# Reviewing a minibinder against ribonuclease P protein

The target is the ribonuclease P protein component of a Chromatiales bacterium: MVQRHSSEIKIAGKFIQGQGFPRQNRLTQAANFSHVFKHAQRSGDKYFTILYCRNDLNYPRLGLAIAKKRIRYAVARNRLKRIIRNSFRLAKNQLLGVDIVIMARNQSETAVNGDLFASLEQHWRIVVRINQT

The starting binder, 90 residues long: QTKEEALREIRAALDAAIDKAEANAKGSITKEQFVEALQAALSVFGELVQASGGLLSFSEKDGVSELDDDAAEVLQDFLDKFDRRILKLQ

Backbone model:
């Protein structure tokens, strides 16, 4: 093994890309949030509101905006964040070139996990259509 | 600047943006004008969060950036208010 990257392992002369959540998939700076907000399209259902825009990168970025007043208990907010991160991680190879901010609505707090994942998967299908024009 | 001062400034700016959008509509607004008004207000929100110097946008946990929970509330309150006052003008 001559070279090793944080999420890659070299086997038989090829890199195998991990599905971790690398730094480039993050809305890690206030400027990145500002970019999404300035150019946002909006998608929503009873569980989530999604703000999204094209980012002209070859990878997606994700930010969370989970309001205390909508989701009062920290454990409930952390559960929602975990579900959103997991859904995004599994879908990120389909979300190329999109910056995304997700807000949670009150009804998401008491929804079962399966309904939350189904909702997010539908939102991802809507969001990827920005790349079809 | 404190967090509470930043949040108060943002709420005031967003309320003013709603008032301006309503006044400019003069009783009705096209779908295109609605989207433009929404994007302008969201741009103000984003700029003021950025100007807060990290008070309102916090570092990631496990690779995901998070907006401060109180700033997220301000954003959600704004979206609800904007829809109530501006959407009806379409």
């Amino acid at each position: 093994m001559v070279q090793r990257h944080s999420s890659e392992i070299k086997i038989a002369g090829k890199f195998i890309q991990g599905q971790g959540f690398p730094r480039q998939n993050r809305l890690t700076q206030a400027a990145n949030f500002s970019h999404v907000f300035k150019h946002a399209q909006r998608s929503g259902d009873k569980y989530f509101t999604i703000l999204y825009c094209r980012n002209d990168l070859n990878y997606p970025r994700l930010g969370l905006a989970i309001a205390k007043k909508r989701i009062r208990y920290a454990v409930a907010r952390n559960r929602l964040k975990r579900i959103i991160r997991n859904s995004f991680r599994l879908a990120k190879n389909q979300l190329l070139g999109v910056d995304i901010v997700i807000m949670a609505r009150n009804q998401s707090e008491t929804a079962v996990n399966g309904d939350l994942f189904a909702s997010l998967e539908q939102h991802w299908r809507i969001v990827v259509r920005i790349n079809q024009t | 600047q404190t967090k509470e001062e930043a949040l108060r400034e943002i709420r005031a700016a967003l309320d003013a943006a709603i008032d301006k959008a309503e006044a400019n509509a003069k009783g009705s607004i096209t779908k295109e004008q609605f989207v433009e008004a929404l994007q302008a207000a969201l741009s103000v929100f984003g700029e003021l969060v950025q100007a807060s110097g990290g008070l309102l946008s916090f570092s990631e946990k496990d690779g995901v950036s998070e907006l401060d929970d109180d700033a997220a509330e301000v954003l959600q309150d704004f979206l609800d208010k904007f829809d109530r006052r501006i959407l009806k003008l379409q």

The site combines a hydrophobic patch (target F33, F37, L51 and M103), an exposed strand edge at target L64, and a basic rim that includes target R42, R70, K81 and R85. The binder lays two helices against it and pairs a strand with that edge. All structures and binding outcomes here are computational estimates, and none has been measured. Substitutions always refer to the binder.

## Round 1: L42->R / S57->T

Predicted binding is essentially unchanged, so the starting design remains the running best. In the binder's second helix, R42 keeps the leucine's contact with target F37 and adds a hydrogen bond to its backbone. Arginine's long aliphatic stem may stand in for leucine. Binder loop position 57 contributes little either way.

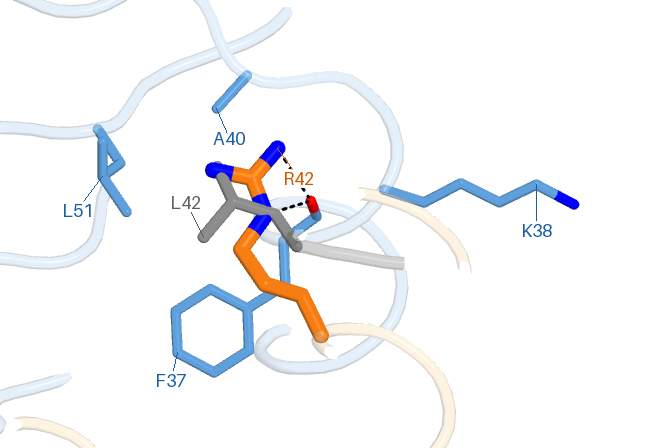
L42->R beside target F37, K38, A40 and L51, with the old side chain gray, the new one orange and target residues blue. Here and below, any dashes link polar atoms that lie close in one sampled model; only those that persist from model to model count as bonds in the text.

## Round 2: Q39->F / L75->E

This pair is expected to hurt badly. Binder F39 rests against target A40 and Q41 but loses the glutamine's hydrogen bond to the A40 backbone. In the third helix, binder E75 inherits the leucine's neighbors, target F37 and M103. A carboxylate there probably pays for shedding water, though either substitution could be responsible.

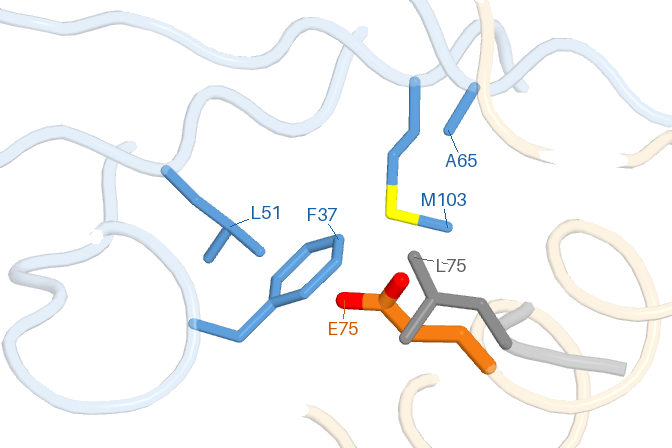
L75->E with target F37, L51, A65 and M103.

## Round 3: F45->W / L67->R / E73->A

By the model, this variant is far less likely to bind. Binder W45 still meets target F37, but R67 loses both the backbone pairing with target L64 and the contact with A65. Binder A73 gives up a salt bridge to target R70. The disrupted strand is a plausible cause, though not isolated.

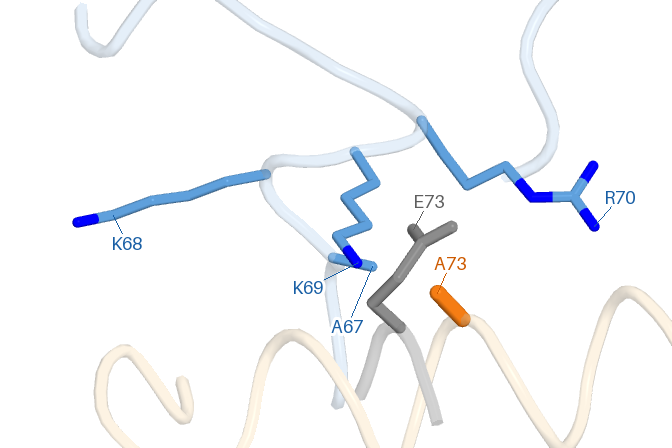
E73->A with target A67, K68, K69 and R70.

## Round 4: L38->K / S43->G / G63->T

The prediction hardly moves, and the substitutions are dropped. Binder T63 gains a backbone hydrogen bond to target R26. Meanwhile, binder K38 brings positive charge near target R42, and G43 largely loses the serine's contact with target K38. These effects may cancel, or each may be minor.

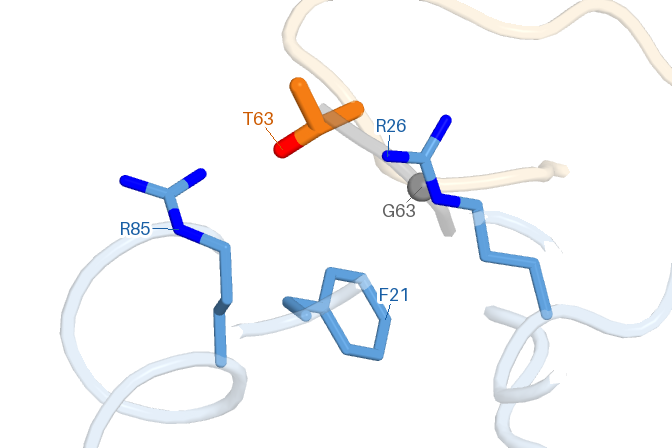
G63->T with target F21, R26 and R85.

## Round 5: A72->E / D80->I

Binding is predicted to be severely impaired. Binder A72 sits against target A65, I66 and A67; glutamate loses I66 and reaches M103, bringing bulk and charge into a nonpolar spot. Binder I80 forfeits the aspartate's salt bridge to target R70. Both could contribute.

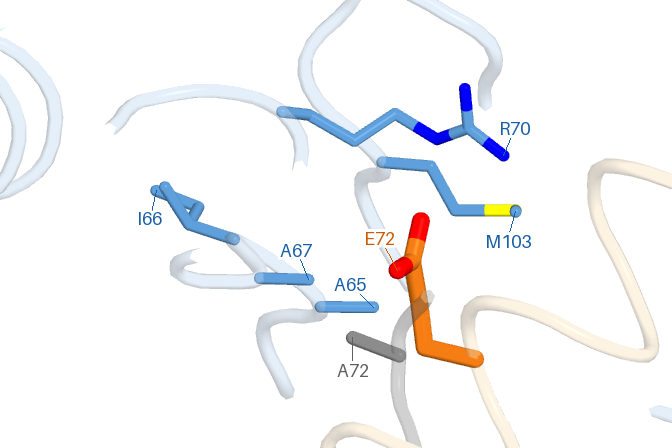
A72->E with target A65, I66, A67, R70 and M103.

## Round 6: A72->Y

Tyrosine is expected to hurt. It reaches target M103 but loses I66 and A67, while binder L67 slips off target A65. Because this substitution stands alone, it suggests that position 72 lies too close to the target loop for a large side chain.

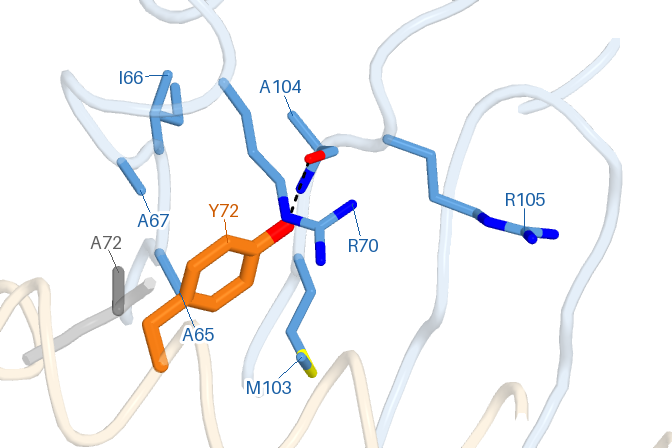
A72->Y with target A65, I66, A67, R70 and M103.

## Round 7: F58->W / S65->Q

The pair is predicted to improve binding and becomes the running best. On the binder's first strand, F58 has no lasting contact, whereas W58 nestles against target F33, F37, G63 and V101. The larger ring seems to span a hollow that phenylalanine cannot. Binder Q65 trades the serine's hydrogen bonds to the target L27 and T28 backbone for one to Q29, preserving the strand pairing.

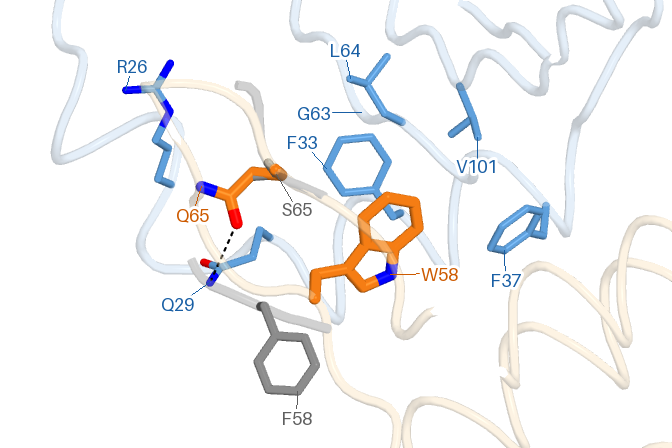
F58->W and S65->Q with target R26, Q29, F33, F37, G63 and V101.

## Round 8: E47->H / E60->H

The model rates this variant less likely to bind. Binder position 47 only grazes target S34 in either form. Binder H60 leans on target R85 in place of the glutamate's salt bridge to R26. Binder W58 also loses target F33, G63 and V101, so the cost may be indirect.

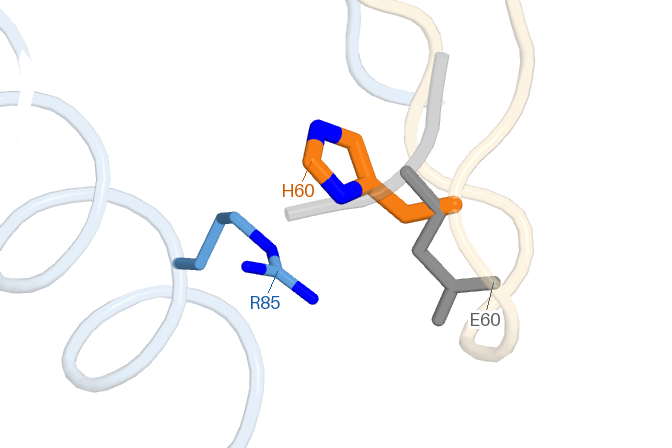
E60->H near target R85, with the old binder laid onto the new pose.

## Round 9: F45->M / Q76->M

Two methionines are expected to hurt. Binder M45 still touches target F37, but without an aromatic ring. Binder M76 keeps target R70 and M103 and adds R105, yet cannot make the glutamine's hydrogen bonds to the backbone of target A67 and A104. Either loss might matter.

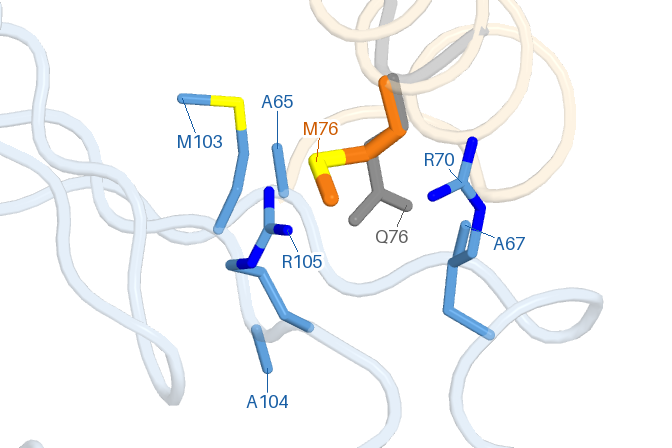
Q76->M with target A67, R70, M103, A104 and R105.

## Round 10: E73->L / Q76->T / L79->M

Together these are expected to help, and all three carry forward. Binder M79 extends the leucine's contact with target M103 to R42 and T49, plausibly because its flexible chain reaches farther. Binder L73 keeps target A67 and K69, and D80 gains a salt bridge to target R105. Binder T76 touches target R70 but drops the glutamine's hydrogen bonds, so those appear dispensable here. No substitution can be credited alone.

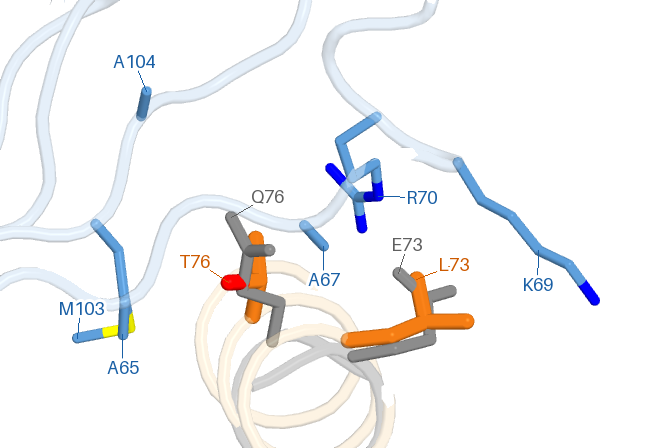
E73->L and Q76->T with target A67, K69, R70, M103 and A104.

## Round 11: L42->M

Predicted binding stays level, and leucine is retained. Methionine touches the same target residues, F37 and L51. As with arginine earlier, a flexible chain with some nonpolar length seems sufficient.

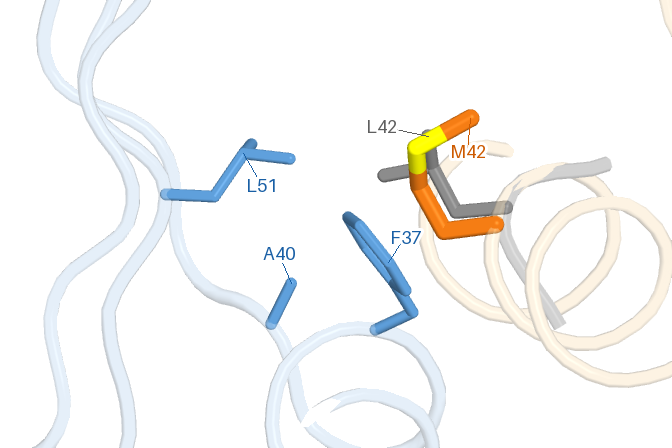
L42->M with target F37, A40 and L51.

## Round 12: L42->F / D69->Y / A72->S

This set is predicted to impair binding. Binder F42 keeps target F37 and L51, while Y69 stays against target K68 but loses a hydrogen bond to its backbone. Binder S72 gains one to the target I66 backbone. The contacts do not settle the cause, although removing an acid beside a basic loop may be costly.

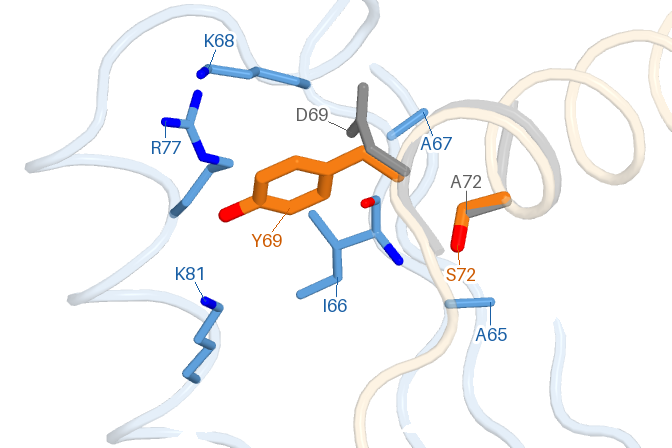
D69->Y and A72->S with target A65, I66, A67 and K68.

## Round 13: W58->Y

This lone substitution makes binding less likely, by the model. Tyrosine holds on to target F33 but loses F37, G63 and V101. Aromatic character alone appears insufficient, and tryptophan's broader double ring probably supplies the fit.

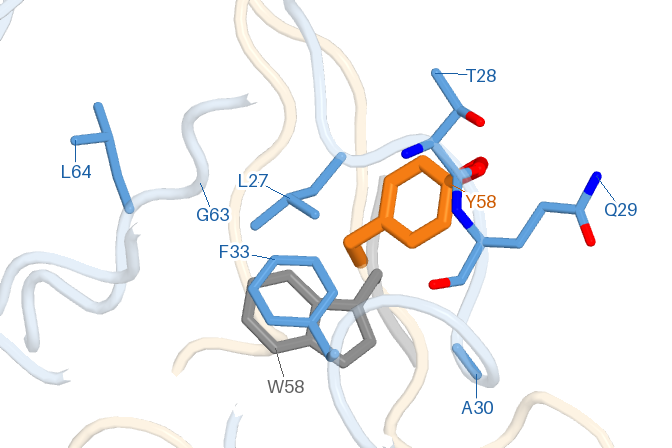
W58->Y with target A30, F33, G63 and L64.

## Round 14: L67->A / L75->A / D77->E

The expected harm is large. Binder A67 preserves the strand pairing, but A75 leaves target F37 and scarcely reaches M103. Binder E77 loses the salt bridge to target R70 despite keeping its charge. Trimming two leucines probably loosens the hydrophobic packing, possibly inside the binder too.

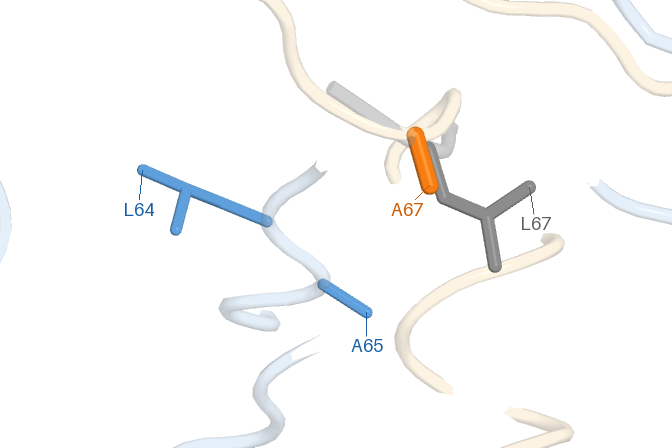
L67->A with target L64 and A65.

## Round 15: G46->S

Serine is predicted to improve binding and joins the running best. Glycine only brushes target S34 and F37, while serine sits against F37. It may fill a small gap and steady the second helix, since glycine is a poor helix former. Along that helix, binder F34 gains target R42, and Q39 gains target K38 and a hydrogen bond to the H39 backbone.

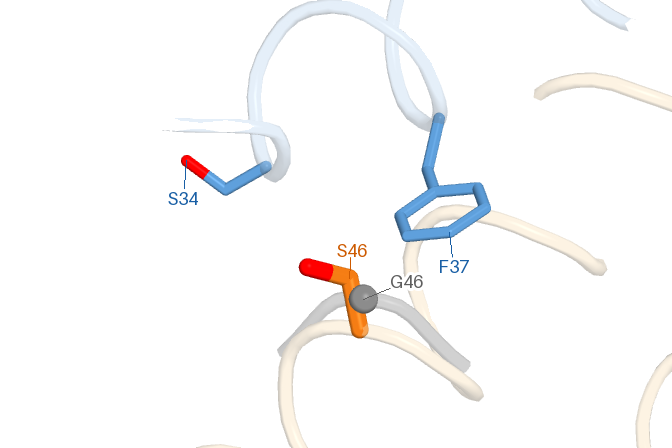
G46->S with target S34 and F37.

## Round 16: W58->F / E60->Q / Q65->L

Binding is predicted to suffer greatly. Binder F58 touches target A30 and F33 but misses F37, G63 and V101. Binder L65 keeps the strand pairing and extends it to target L62, and Q60 contributes little. Given round 13, losing tryptophan is the likeliest cause.

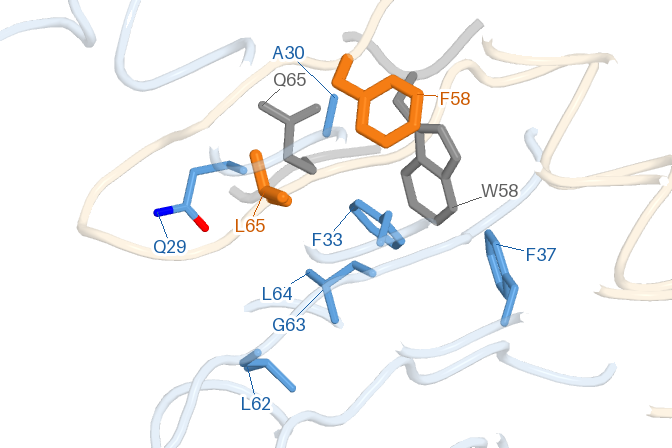
W58->F and Q65->L with target Q29, A30, F33, F37, L62 and L64.

## Round 17: Q1->P / W58->F / V64->L

By the model, this variant is much less likely to bind. Binder position 1 makes no lasting contact, and F58 again covers less than tryptophan. Binder L64 gains target F21 and K81 but leaves R85, which also loses its bonds to binder K61 and E66. The shifted strand may compound the loss at 58.

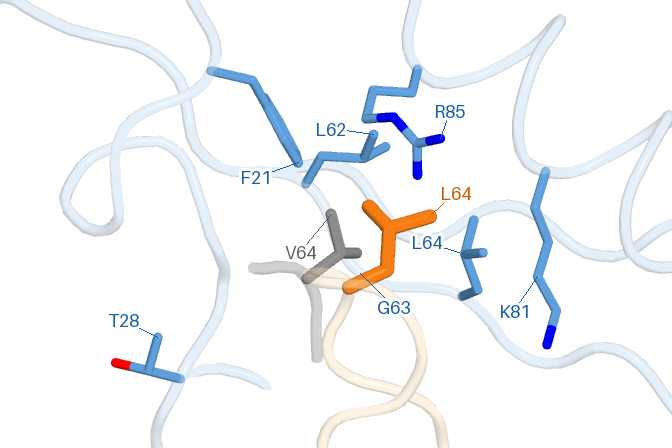
V64->L with target F21, L62, L64, K81 and R85.

## Round 18: L67->V / L73->M / L87->V

These conservative substitutions are expected to hurt. Binder V67 keeps the strand pairing, and position 87 stays peripheral. Binder M73 retains target K69 but loses A67 and R70, while W58 loses target G63 and V101. Looser packing at either place could explain the result.

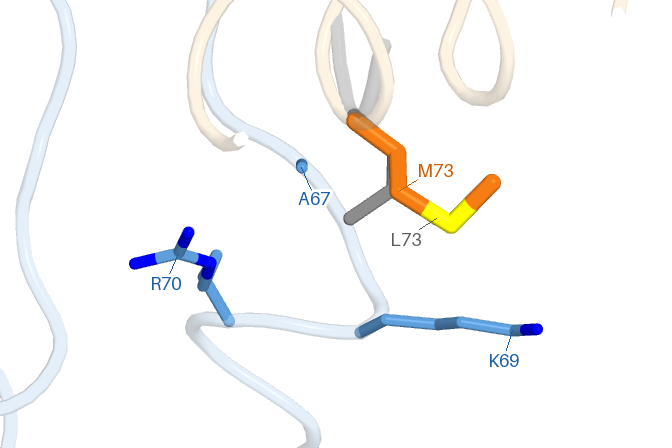
L73->M with target A67, K69 and R70.

## Round 19: L42->F / E66->R

The pair is predicted to impair binding sharply. Binder F42 adds target A40 to its contacts. Binder R66 replaces salt bridges to target K81 and R85 with a positive charge beside K81. Repulsion is the natural explanation, although F42 also appears in round 12 and may share the cost.

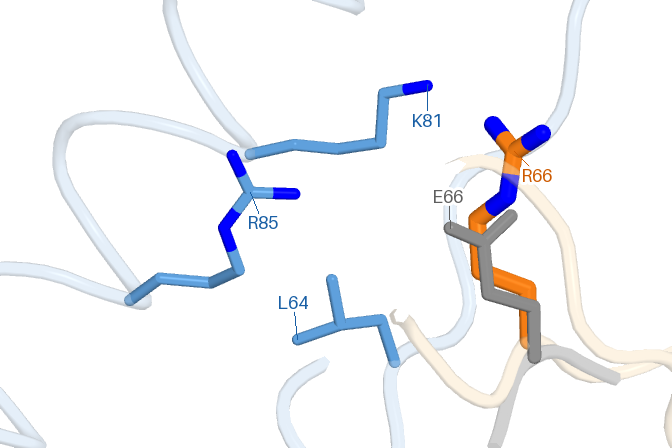
E66->R with target L64, K81 and R85.

## The resulting design

The overall best comes from round 15 and carries G46->S / F58->W / S65->Q / E73->L / Q76->T / L79->M. Its modelled interface is confident, and it is predicted to bind far better than the start.

Its sequence: QTKEEALREIRAALDAAIDKAEANAKGSITKEQFVEALQAALSVFSELVQASGGLLSWSEKDGVQELDDDAALVLTDFMDKFDRRILKLQ

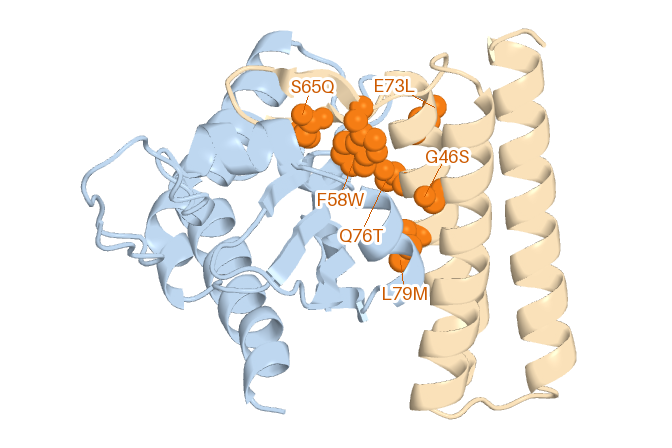
The final complex, with the target pale blue, the binder pale orange and side chains that differ from the start as orange spheres.

## What this target wants

The predictions favor close packing around target F33, F37 and M103. The clearest evidence supports tryptophan at binder 58, serine over glycine at 46, and alanine over tyrosine at 72. Binder F45, L73, L75 and M79 supply further nonpolar contact, though they are tested only in combinations. Binder 42 accepts leucine or methionine.

They also favor a binder strand spanning 64 to 67, with backbone pairing to target L64, and acids facing the basic rim. Binder E66 meets target K81 and R85, D77 and D80 meet target R70, and D83 meets target R42.

The modelled results argue against smaller rings at binder 58 and bulk at 72. With less certainty, they also discourage charge or truncation at 75 and arginine at 66 or 67.